A minibinder for PhaD, mutant by mutant

The starting design is an 85-residue minibinder that rests its first and fourth helices against a mostly helical surface of PhaD, a transcriptional regulator from Pseudomonadota. All structures and outcomes here are computed predictions, unverified by measurement.

Target sequence: MKTRDRILDTSLRLFNDEGEAHATTIDIAAELDISPGNLYYHFKGKDQIIAELFEQFQLALGQTLKAPVEQPLHEHKGRIEDNWYYLYVVLEELYQYRFLYHNLDDLMRRYPKLVRGFRRILAQKRAALKAIISSLFEQSETPLSKLQMDALVENMTLQLTYWLNYDRLLHDESDAQRCIHQGVFQLLTMIAPYLGQEQIDFYHECEVIFEGMLAAAQSQ

Starting binder sequence: MEEGLRFHSEKLKRYIERYRIKVKNPNPTLEEKIEAAERAQGLNGEQAGEELARSVGLDPESEEYEEHKFFFRAVARESVYILER

Computed backbone of the complex, before any changes:
């Protein structure tokens, strides 16, 4: 692995585990066992490291968020199941870069060049969730008006954006499986009341499946 | 660890059957699943999903993988988390 990539990977780990504000370029260099000068050759400061990590995150998440808009998920069998796995991937990608969201307002204040990117991601989240909800409701009769649908999309977008912050508030230490599973479950509970019985049965089946995953993660 | 990976092996089998996915190895052994998870350590979600697909003989470049990629990515990442505990 090239030194530049090693710096990015280590920075991401330190920012996620110890908080971005607490991790300096000197700390990153020490963790890699390289000189601060070697790190400076690749990145002129922490702001450049964060900008590159954000760019990697934006590229990866943007591609994932385009999928339900460009390529609808499976149409008939397992539609809620496929959306469960899709949202798992979305939340897992968010979790990989969770330092961005732990103190989102403070981060944007200290790194204002990221604000436009965050707003683009927010719009992409909204579009993806709207596509998912629209697809699910096309298979069932729902009494929701356009205004109610828009509000549902906004509420789910809000939860998707702040779930990582809320999970950190709820728990003393980070746990990827718990955070991701609970996040997906919480998002889908907003949609579940409007689904037909067939989809509700799948929702409960998914709950059982993910409880097994959660139990495996907690056996220590 | 073995119990968690066995649970994921059954989930993979049921999903492949439900969607009639054309694979060469629909019933990978526990050892093959462990090896796939080990190869996926340190990979991003996209790469991890591709490794799981290869383990069942599904071509990651196929249209069939593209249609189901989020299932494979989710299961692959879960398997890595289980392995790393």
């Amino acid at each position: 692995m090239k030194t530049r990539d090693r710096i990015l990977d280590t920075s991401l780990r330190l920012f996620n585990d110890e908080g971005e504000a607490h991790a300096t370029t000197i700390d990153i260099a020490a963790e890699l066992d390289i000189s601060p000068g070697n790190l400076y050759y690749h990145f002129k400061g922490k702001d450049q490291i964060i900008a590159e990590l954000f760019e990697q995150f934006q590229l990866a998440l943007g591609q994932t968020l385009k999928a339900p808009v460009e390529q609808p998920l499976h149409e008939h069998k397992g539609r809620i199941e496929d959306n469960w796995y899709y949202l798992y991937v979305v939340l897992e990608e968010l979790y990989q870069y969770r330092f961005l969201y732990h103190n989102l307002d403070d981060l944007m204040r200290r790194y204002p060049k990221l604000v436009r990117g965050f707003r683009r991601i927010l719009a992409q989240k909204r579009a993806a969730l709207k596509a998912i909800i629209s697809s699910l409701f096309e298979q069932s009769e729902t009494p929701l008006s356009k205004l109610q649908m828009d509000a549902l999309v906004e509420n789910m977008t809000l939860q998707l954006t702040y779930w990582l912050n809320y999970d950190r508030l709820l728990h003393d230490e980070s746990d990827a499986q718990r955070c991701i599973h609970q996040g997906v479950f919480q998002l889908l509970t907003m949609i579940a009341p409007y689904l037909g019985q067939e989809q509700i049965d799948f929702y409960h089946e998914c709950e059982v499946i993910f409880e097994g995953m959660l139990a495996a993660a907690q056996s220590q | 660890m073995e119990e968690g990976l066995r649970f994921h092996s059954e989930k993979l089998k049921r999903y492949i059957e439900r969607y009639r996915i054309k694979v060469k190895n629909p019933n990978p052994t526990l050892e093959e699943k462990i090896e796939a998870a080990e190869r996926a350590q340190g990979l991003n979600g996209e790469q991890a999903g591709e490794e799981l697909a290869r383990s069942v003989g599904l071509d990651p470049e196929s249209e069939e993988y593209e249609e189901h990629k989020f299932f494979f990515r989710a299961v692959a990442r879960e398997s890595v988390y289980i392995l790393e505990r």

On binder helix 1, Lys11 and Tyr15 lean on target Tyr85, while Arg18 and Tyr19 meet target Glu81 and Asp82. Along helix 4, Phe70, Phe71 and Ala74 cover a patch around target Tyr85, Arg73 and Arg77 pair with target glutamates, and Glu78 and Tyr81 add hydrogen bonds. Every mutation is in the binder. Each mutant is made from and compared with the baseline, the best design so far.

1. Is the His68Ser, Glu78Trp mutant predicted to bind the target worse? Yes, far worse, and no reliable pose emerges. Both positions are on helix 4. His68 has no lasting contact with the target, but Glu78 lies against target Tyr88 and hydrogen-bonds to target His181. A bulky indole plausibly crowds this site and cannot replace the carboxylate, making Glu78Trp the likelier cause. The starting design remains the baseline.

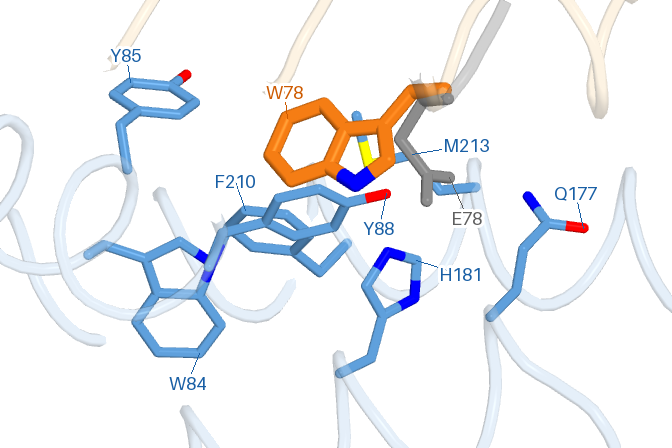
Glu78Trp laid onto the baseline pose near target Tyr88 and His181, with the old side chain gray, the new one orange and target residues blue. Here and below, any dashes link polar atoms that lie close in one sampled model; the discussion ignores those that don't recur across predictions.

2. Can I order Arg73Gln with Tyr81Trp and expect to keep binding? No, predicted binding drops. On helix 4, Arg73 forms a salt bridge with target Glu93 and rests on target Val89, which the neutral Gln73 only grazes. Trp81 keeps contact with target Ala176 and Gln177 but gives up tyrosine's hydrogen bonds to target Glu92 and Gln96 and its packing on Glu92 and Ile180. Binder Arg85 also leaves target Ala217. Either mutation could be responsible, and neither is kept.

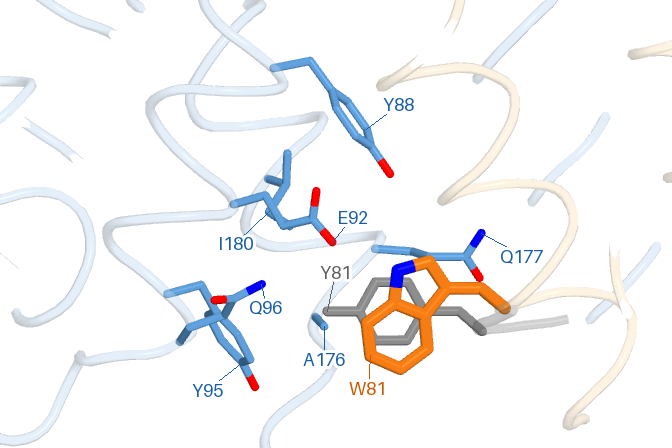
Tyr81Trp among target Glu92, Gln96, Ala176, Gln177 and Ile180.

3. Is Tyr19Lys with Ile82Thr predicted to be better, worse or the same as the baseline? Better. On helix 1, Lys19 turns a hydrogen bond with target Asp82 into a salt bridge. On helix 4, Ile82 only brushes target Gln177, whereas Thr82 hydrogen-bonds to it. Both seem to suit their polar partners, although binder Tyr15 loses its hydrogen bond to target Asp82, and binder Tyr81 its bond to target Gln96. The pair enters the baseline.

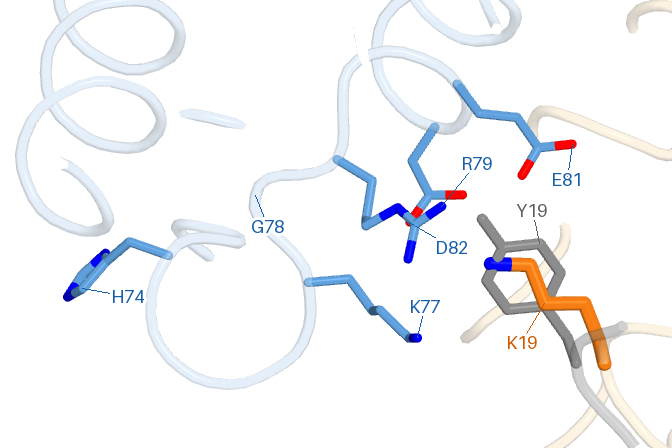
Tyr19Lys beside target Glu81 and Asp82.

4. For predicted binding, is the Arg18Gly, Phe70Val, Ala74Val mutant an upgrade or a downgrade? A large downgrade, with no dependable pose. Glycine removes the salt bridge from Arg18 to target Glu81 and may loosen helix 1. Val70 is probably too short to cover target Ala67, Tyr86 and Val89 as the phenyl ring does, while Val74 adds bulk where alanine fits against target Tyr85 and Tyr88. These effects cannot be separated, and the baseline stands.

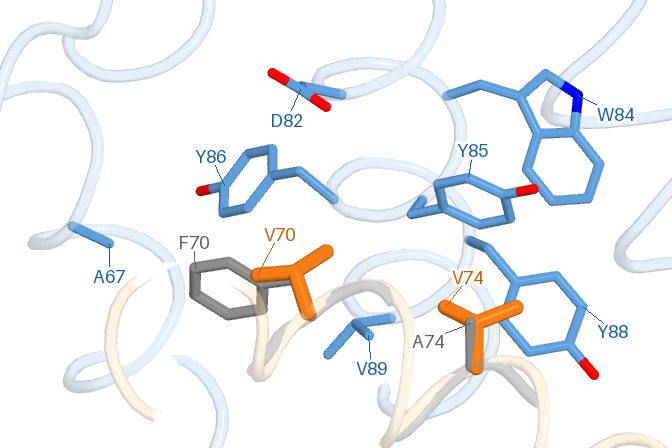
Phe70Val and Ala74Val laid onto the baseline pose near target Tyr85, Tyr86, Tyr88 and Val89.

5. Do Phe70Leu, Phe71Ile and Glu78Arg disrupt the modelled association? Yes, severely, leaving no trustworthy placement for the binder. Phe70 and Phe71 normally cover target Tyr86, Val89 and Tyr85, and smaller aliphatic side chains may not match their broad, flat surfaces. Arg78 also puts a long, positive side chain where a carboxylate hydrogen-bonds to target His181. Any of these could contribute, and all are dropped.

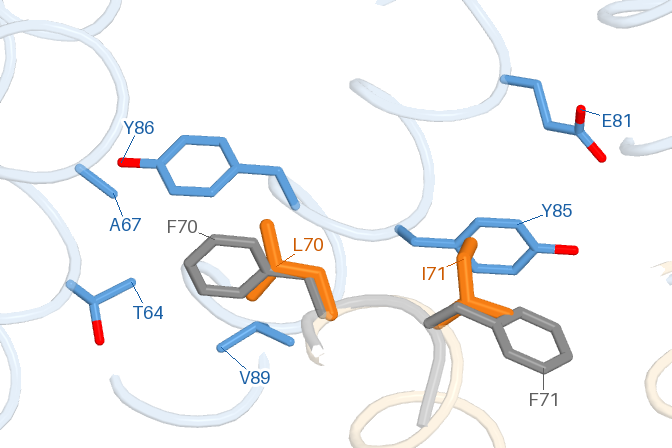
Phe70Leu and Phe71Ile laid onto the baseline pose near target Tyr85, Tyr86 and Val89.

6. Is the Phe70His, Glu78Asp mutant expected to bind worse? Yes, much worse, and its pose is uncertain. Histidine offers a smaller, more polar ring to the largely hydrophobic patch of target Ala67, Tyr86 and Val89. Aspartate keeps the charge of Glu78 but shortens its reach toward target His181. This mutant alone cannot show which matters, and the baseline is unchanged.

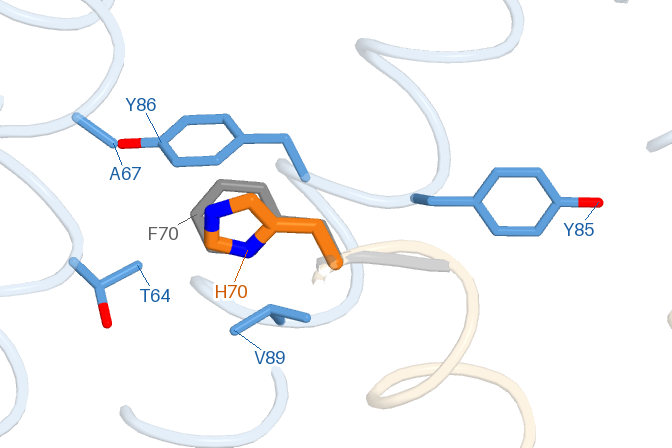
Phe70His laid onto the baseline pose near target Ala67, Tyr86 and Val89.

7. Can I order Arg73Phe with Arg85His without a predicted loss of binding? No, binding likely drops steeply, and no convincing complex forms. In the baseline, Arg73 pairs with target Glu93, and Arg85, in the tail after helix 4, pairs with target Asp175. Phenylalanine is uncharged and histidine mostly so, which suggests a cost in removing positive charge opposite these acids. Neither mutation is kept.

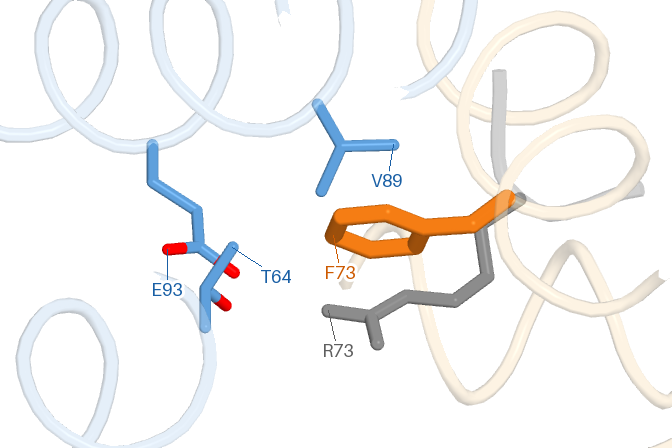
Arg73Phe laid onto the baseline pose near target Val89 and Glu93.

8. Is Phe70Leu with Tyr81Val better, worse or the same in the prediction? Far worse, with no settled pose. Helix 4 loses the ring that covers target Ala67, Tyr86 and Val89. It also loses the ring that lies along target Ala176, Gln177 and Ile180 and hydrogen-bonds to target Glu92. Valine has neither tyrosine's reach nor its hydroxyl, so both contact patches are probably weakened. The baseline stays.

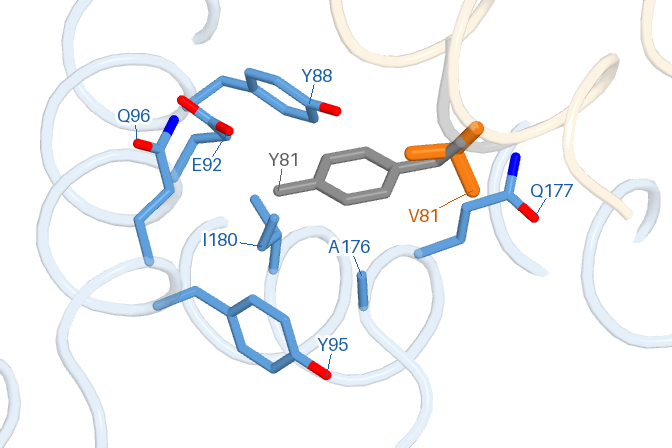
Tyr81Val laid onto the baseline pose near target Glu92, Ala176, Gln177 and Ile180.

9. Is Arg18Glu with Glu78Ser a predicted upgrade or downgrade? Neither, it is a sideways move. Glu18 replaces a salt bridge to target Glu81 with a nearby like charge. Ser78 gives up target Tyr88 and His181 but hydrogen-bonds to target Gln177 through both side chain and backbone. Either the effects offset each other or both are mild. The Arg18 salt bridge appears dispensable in this setting, but the mutant is not adopted.

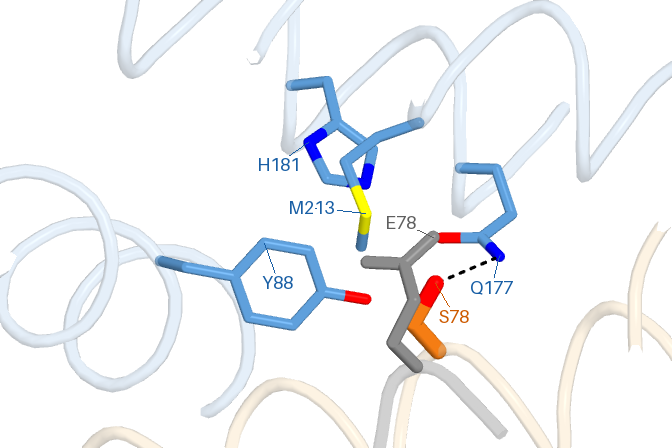
Glu78Ser near target Tyr88, Gln177 and His181.

10. Do His8Arg and Glu78Gly disrupt the predicted association? Yes, strongly, and the binder shifts. On helix 1, His8 only skims target Gln177, and Arg8 finds no stable partner. Gly78 loses the contacts with target Tyr88 and His181, while binder Tyr81 lets go of target Glu92 and binder Thr82 of target Gln177. The likelier culprit is glycine, which, unlike serine, has no hydrogen-bonding side chain and tends to destabilize helices. Both mutations are discarded.

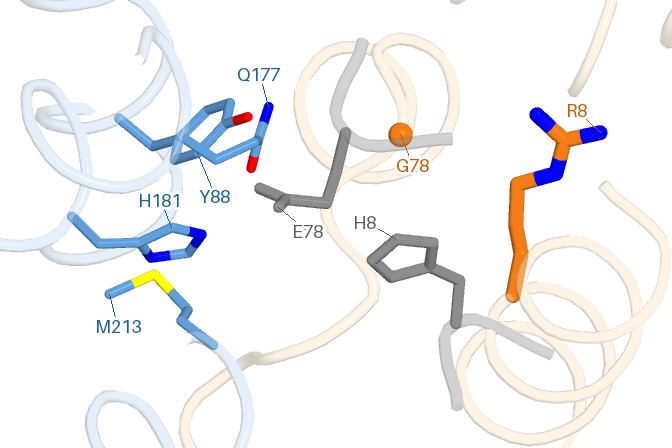
Glu78Gly and His8Arg with target Tyr88, Gln177, His181 and Met213.

11. Is the Ala74Lys, Thr82Tyr, Arg85Met mutant predicted to bind worse? Yes, by a wide margin, and it cannot be placed reliably. Lys74 brings a long, charged side chain to the close fit against target Tyr85 and Tyr88. Tyr82 replaces the small hydrogen-bonding partner of target Gln177 with a large ring, and Met85 cannot form a salt bridge with target Asp175. Crowding and lost polar contacts may both contribute. The baseline holds.

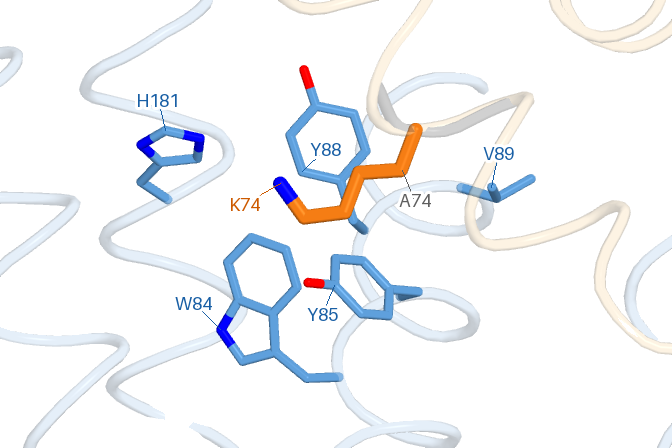
Ala74Lys laid onto the baseline pose near target Tyr85 and Tyr88.

12. Can I order Tyr15Arg, Phe70Ile and Glu78Ser together and expect binding to hold? No, predicted binding falls sharply, with no credible pose. Since Ser78 is tolerated in mutant 9, suspicion falls on the other mutations. Arg15 removes a ring that rests on target Tyr85, and Ile70 removes the ring over target Ala67, Tyr86 and Val89. None is carried forward.

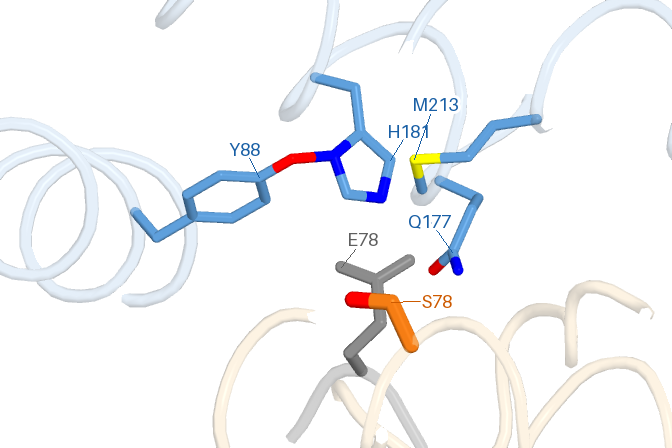
Glu78Ser with target Tyr88, Gln177, His181 and Met213.

13. Is Pro28Leu with Arg85Lys computed to be better, worse or the same? Better. Position 28 is in a loop and has no sustained target contact as either proline or leucine. Lys85 keeps the salt bridge that arginine makes with target Asp175, consistent with a preference for positive charge there. The contacts do not explain the gain. Both mutations join the baseline.

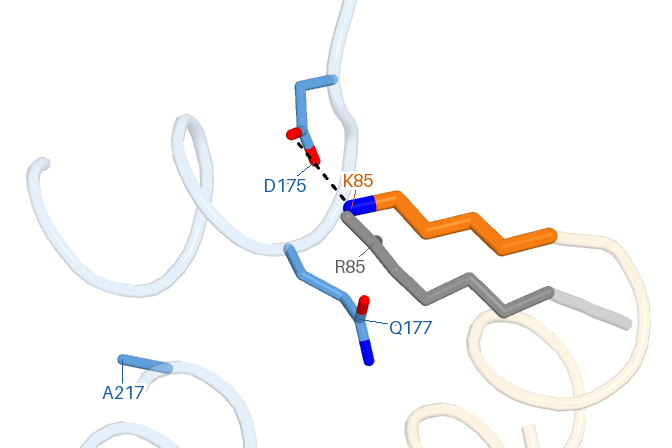
Arg85Lys near target Asp175, Gln177 and Ala217.

14. Is the Lys11Leu, Gln47Glu, Glu78Asp mutant an upgrade or a downgrade in predicted binding? An upgrade. Lys11 only glances off target Tyr85 and Ile209, whereas Leu11 sets a hydrophobic surface against the Tyr85 ring. Position 47, on helix 3, stays out of contact. In this baseline Glu78 hydrogen-bonds to target Tyr88, Gln177 and His181. Asp78 keeps those bonds and adds backbone ones to Tyr88 and Gln177, though it no longer packs against His181. Binder Phe7 also gains contact with target Met213, and binder Thr82 bonds to the backbone of target Ala216. The shorter acid may let the helix sit closer, but no single mutation can be credited. Its fit here points to Phe70His as the likelier problem in mutant 6. All three are carried forward.

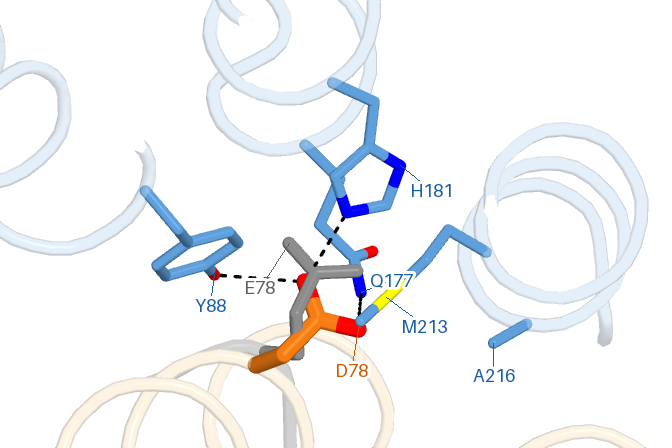
Glu78Asp among target Tyr88, Gln177 and His181.

15. Do Phe70Tyr and Arg73Lys disrupt the modelled association? No, it is about unchanged. Tyr70 still covers target Ala67, Tyr86 and Val89, though it loses target Thr64. Lys73 rests on target Val89 just as Arg73 does, the arginine having no salt bridge in this baseline. The backbone of binder Gly4 gains a hydrogen bond to target Ser219. Preserving a large ring and a long, positive side chain seems sufficient, but without a gain the baseline stays.

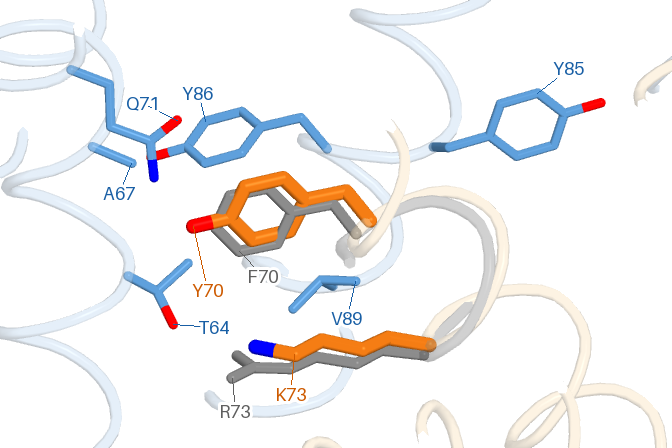
Phe70Tyr and Arg73Lys near target Thr64, Ala67, Tyr86 and Val89.

16. Is the Tyr15Asn, Arg77Met mutant predicted to bind worse? Yes, far worse, and the pose moves. Asn15 still touches target Tyr85 and even hydrogen-bonds to it, but offers less surface than tyrosine. Met77, on helix 4, still lies against target Glu92 but loses the salt bridge. Binder Phe7 parts from target Met213, and binder Thr82 from the backbone of target Ala216. The lost charge, the lost ring or both could be responsible, and neither mutation is kept.

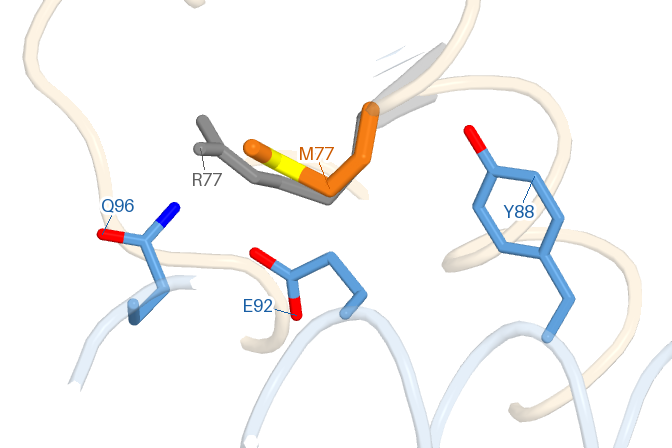
Arg77Met near target Tyr88, Glu92 and Gln96.

The best design overall is mutant 14, carrying Lys11Leu, Tyr19Lys, Pro28Leu, Gln47Glu, Glu78Asp, Ile82Thr and Arg85Lys. It is predicted to bind far better than the starting design, with a confidently modelled interface.

Final binder sequence: MEEGLRFHSELLKRYIERKRIKVKNPNLTLEEKIEAAERAQGLNGEEAGEELARSVGLDPESEEYEEHKFFFRAVARDSVYTLEK

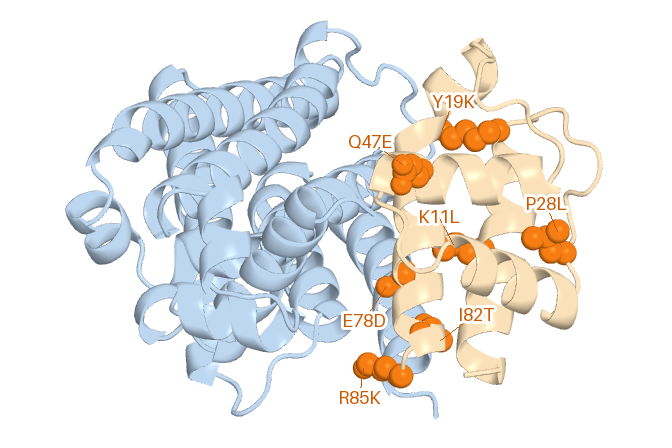
The whole final complex, with the target pale blue, the binder pale orange and side chains that differ from the start as orange spheres.

What does PhaD want from a binder? Because the mutations come in groups, preferences at single positions are inferences. The predictions favor hydrophobic cover for target Tyr85, Tyr86, Tyr88 and Val89: phenylalanine or tyrosine at binder position 70, rings at 15 and 71, leucine at 11 and a small alanine at 74. They also favor keeping binder Tyr81, which reaches from target Gln177 to Glu92.

Opposite target Tyr88, Gln177 and His181, they favor a compact hydrogen-bonding residue at binder position 78, with aspartate in the best design and glutamate or serine workable, plus threonine at 82. Positive side chains are favored at binder positions 19, 77 and 85, facing target Asp82, Glu92 and Asp175. Arginine or lysine serves at 73, while the charge at 18 appears more negotiable.

The predictions argue against aliphatic residues or histidine at binder position 70, added bulk at 74, tryptophan, arginine or glycine at 78, replacing the tyrosines at 15 and 81, and removing the positive charge at 73, 77 or 85.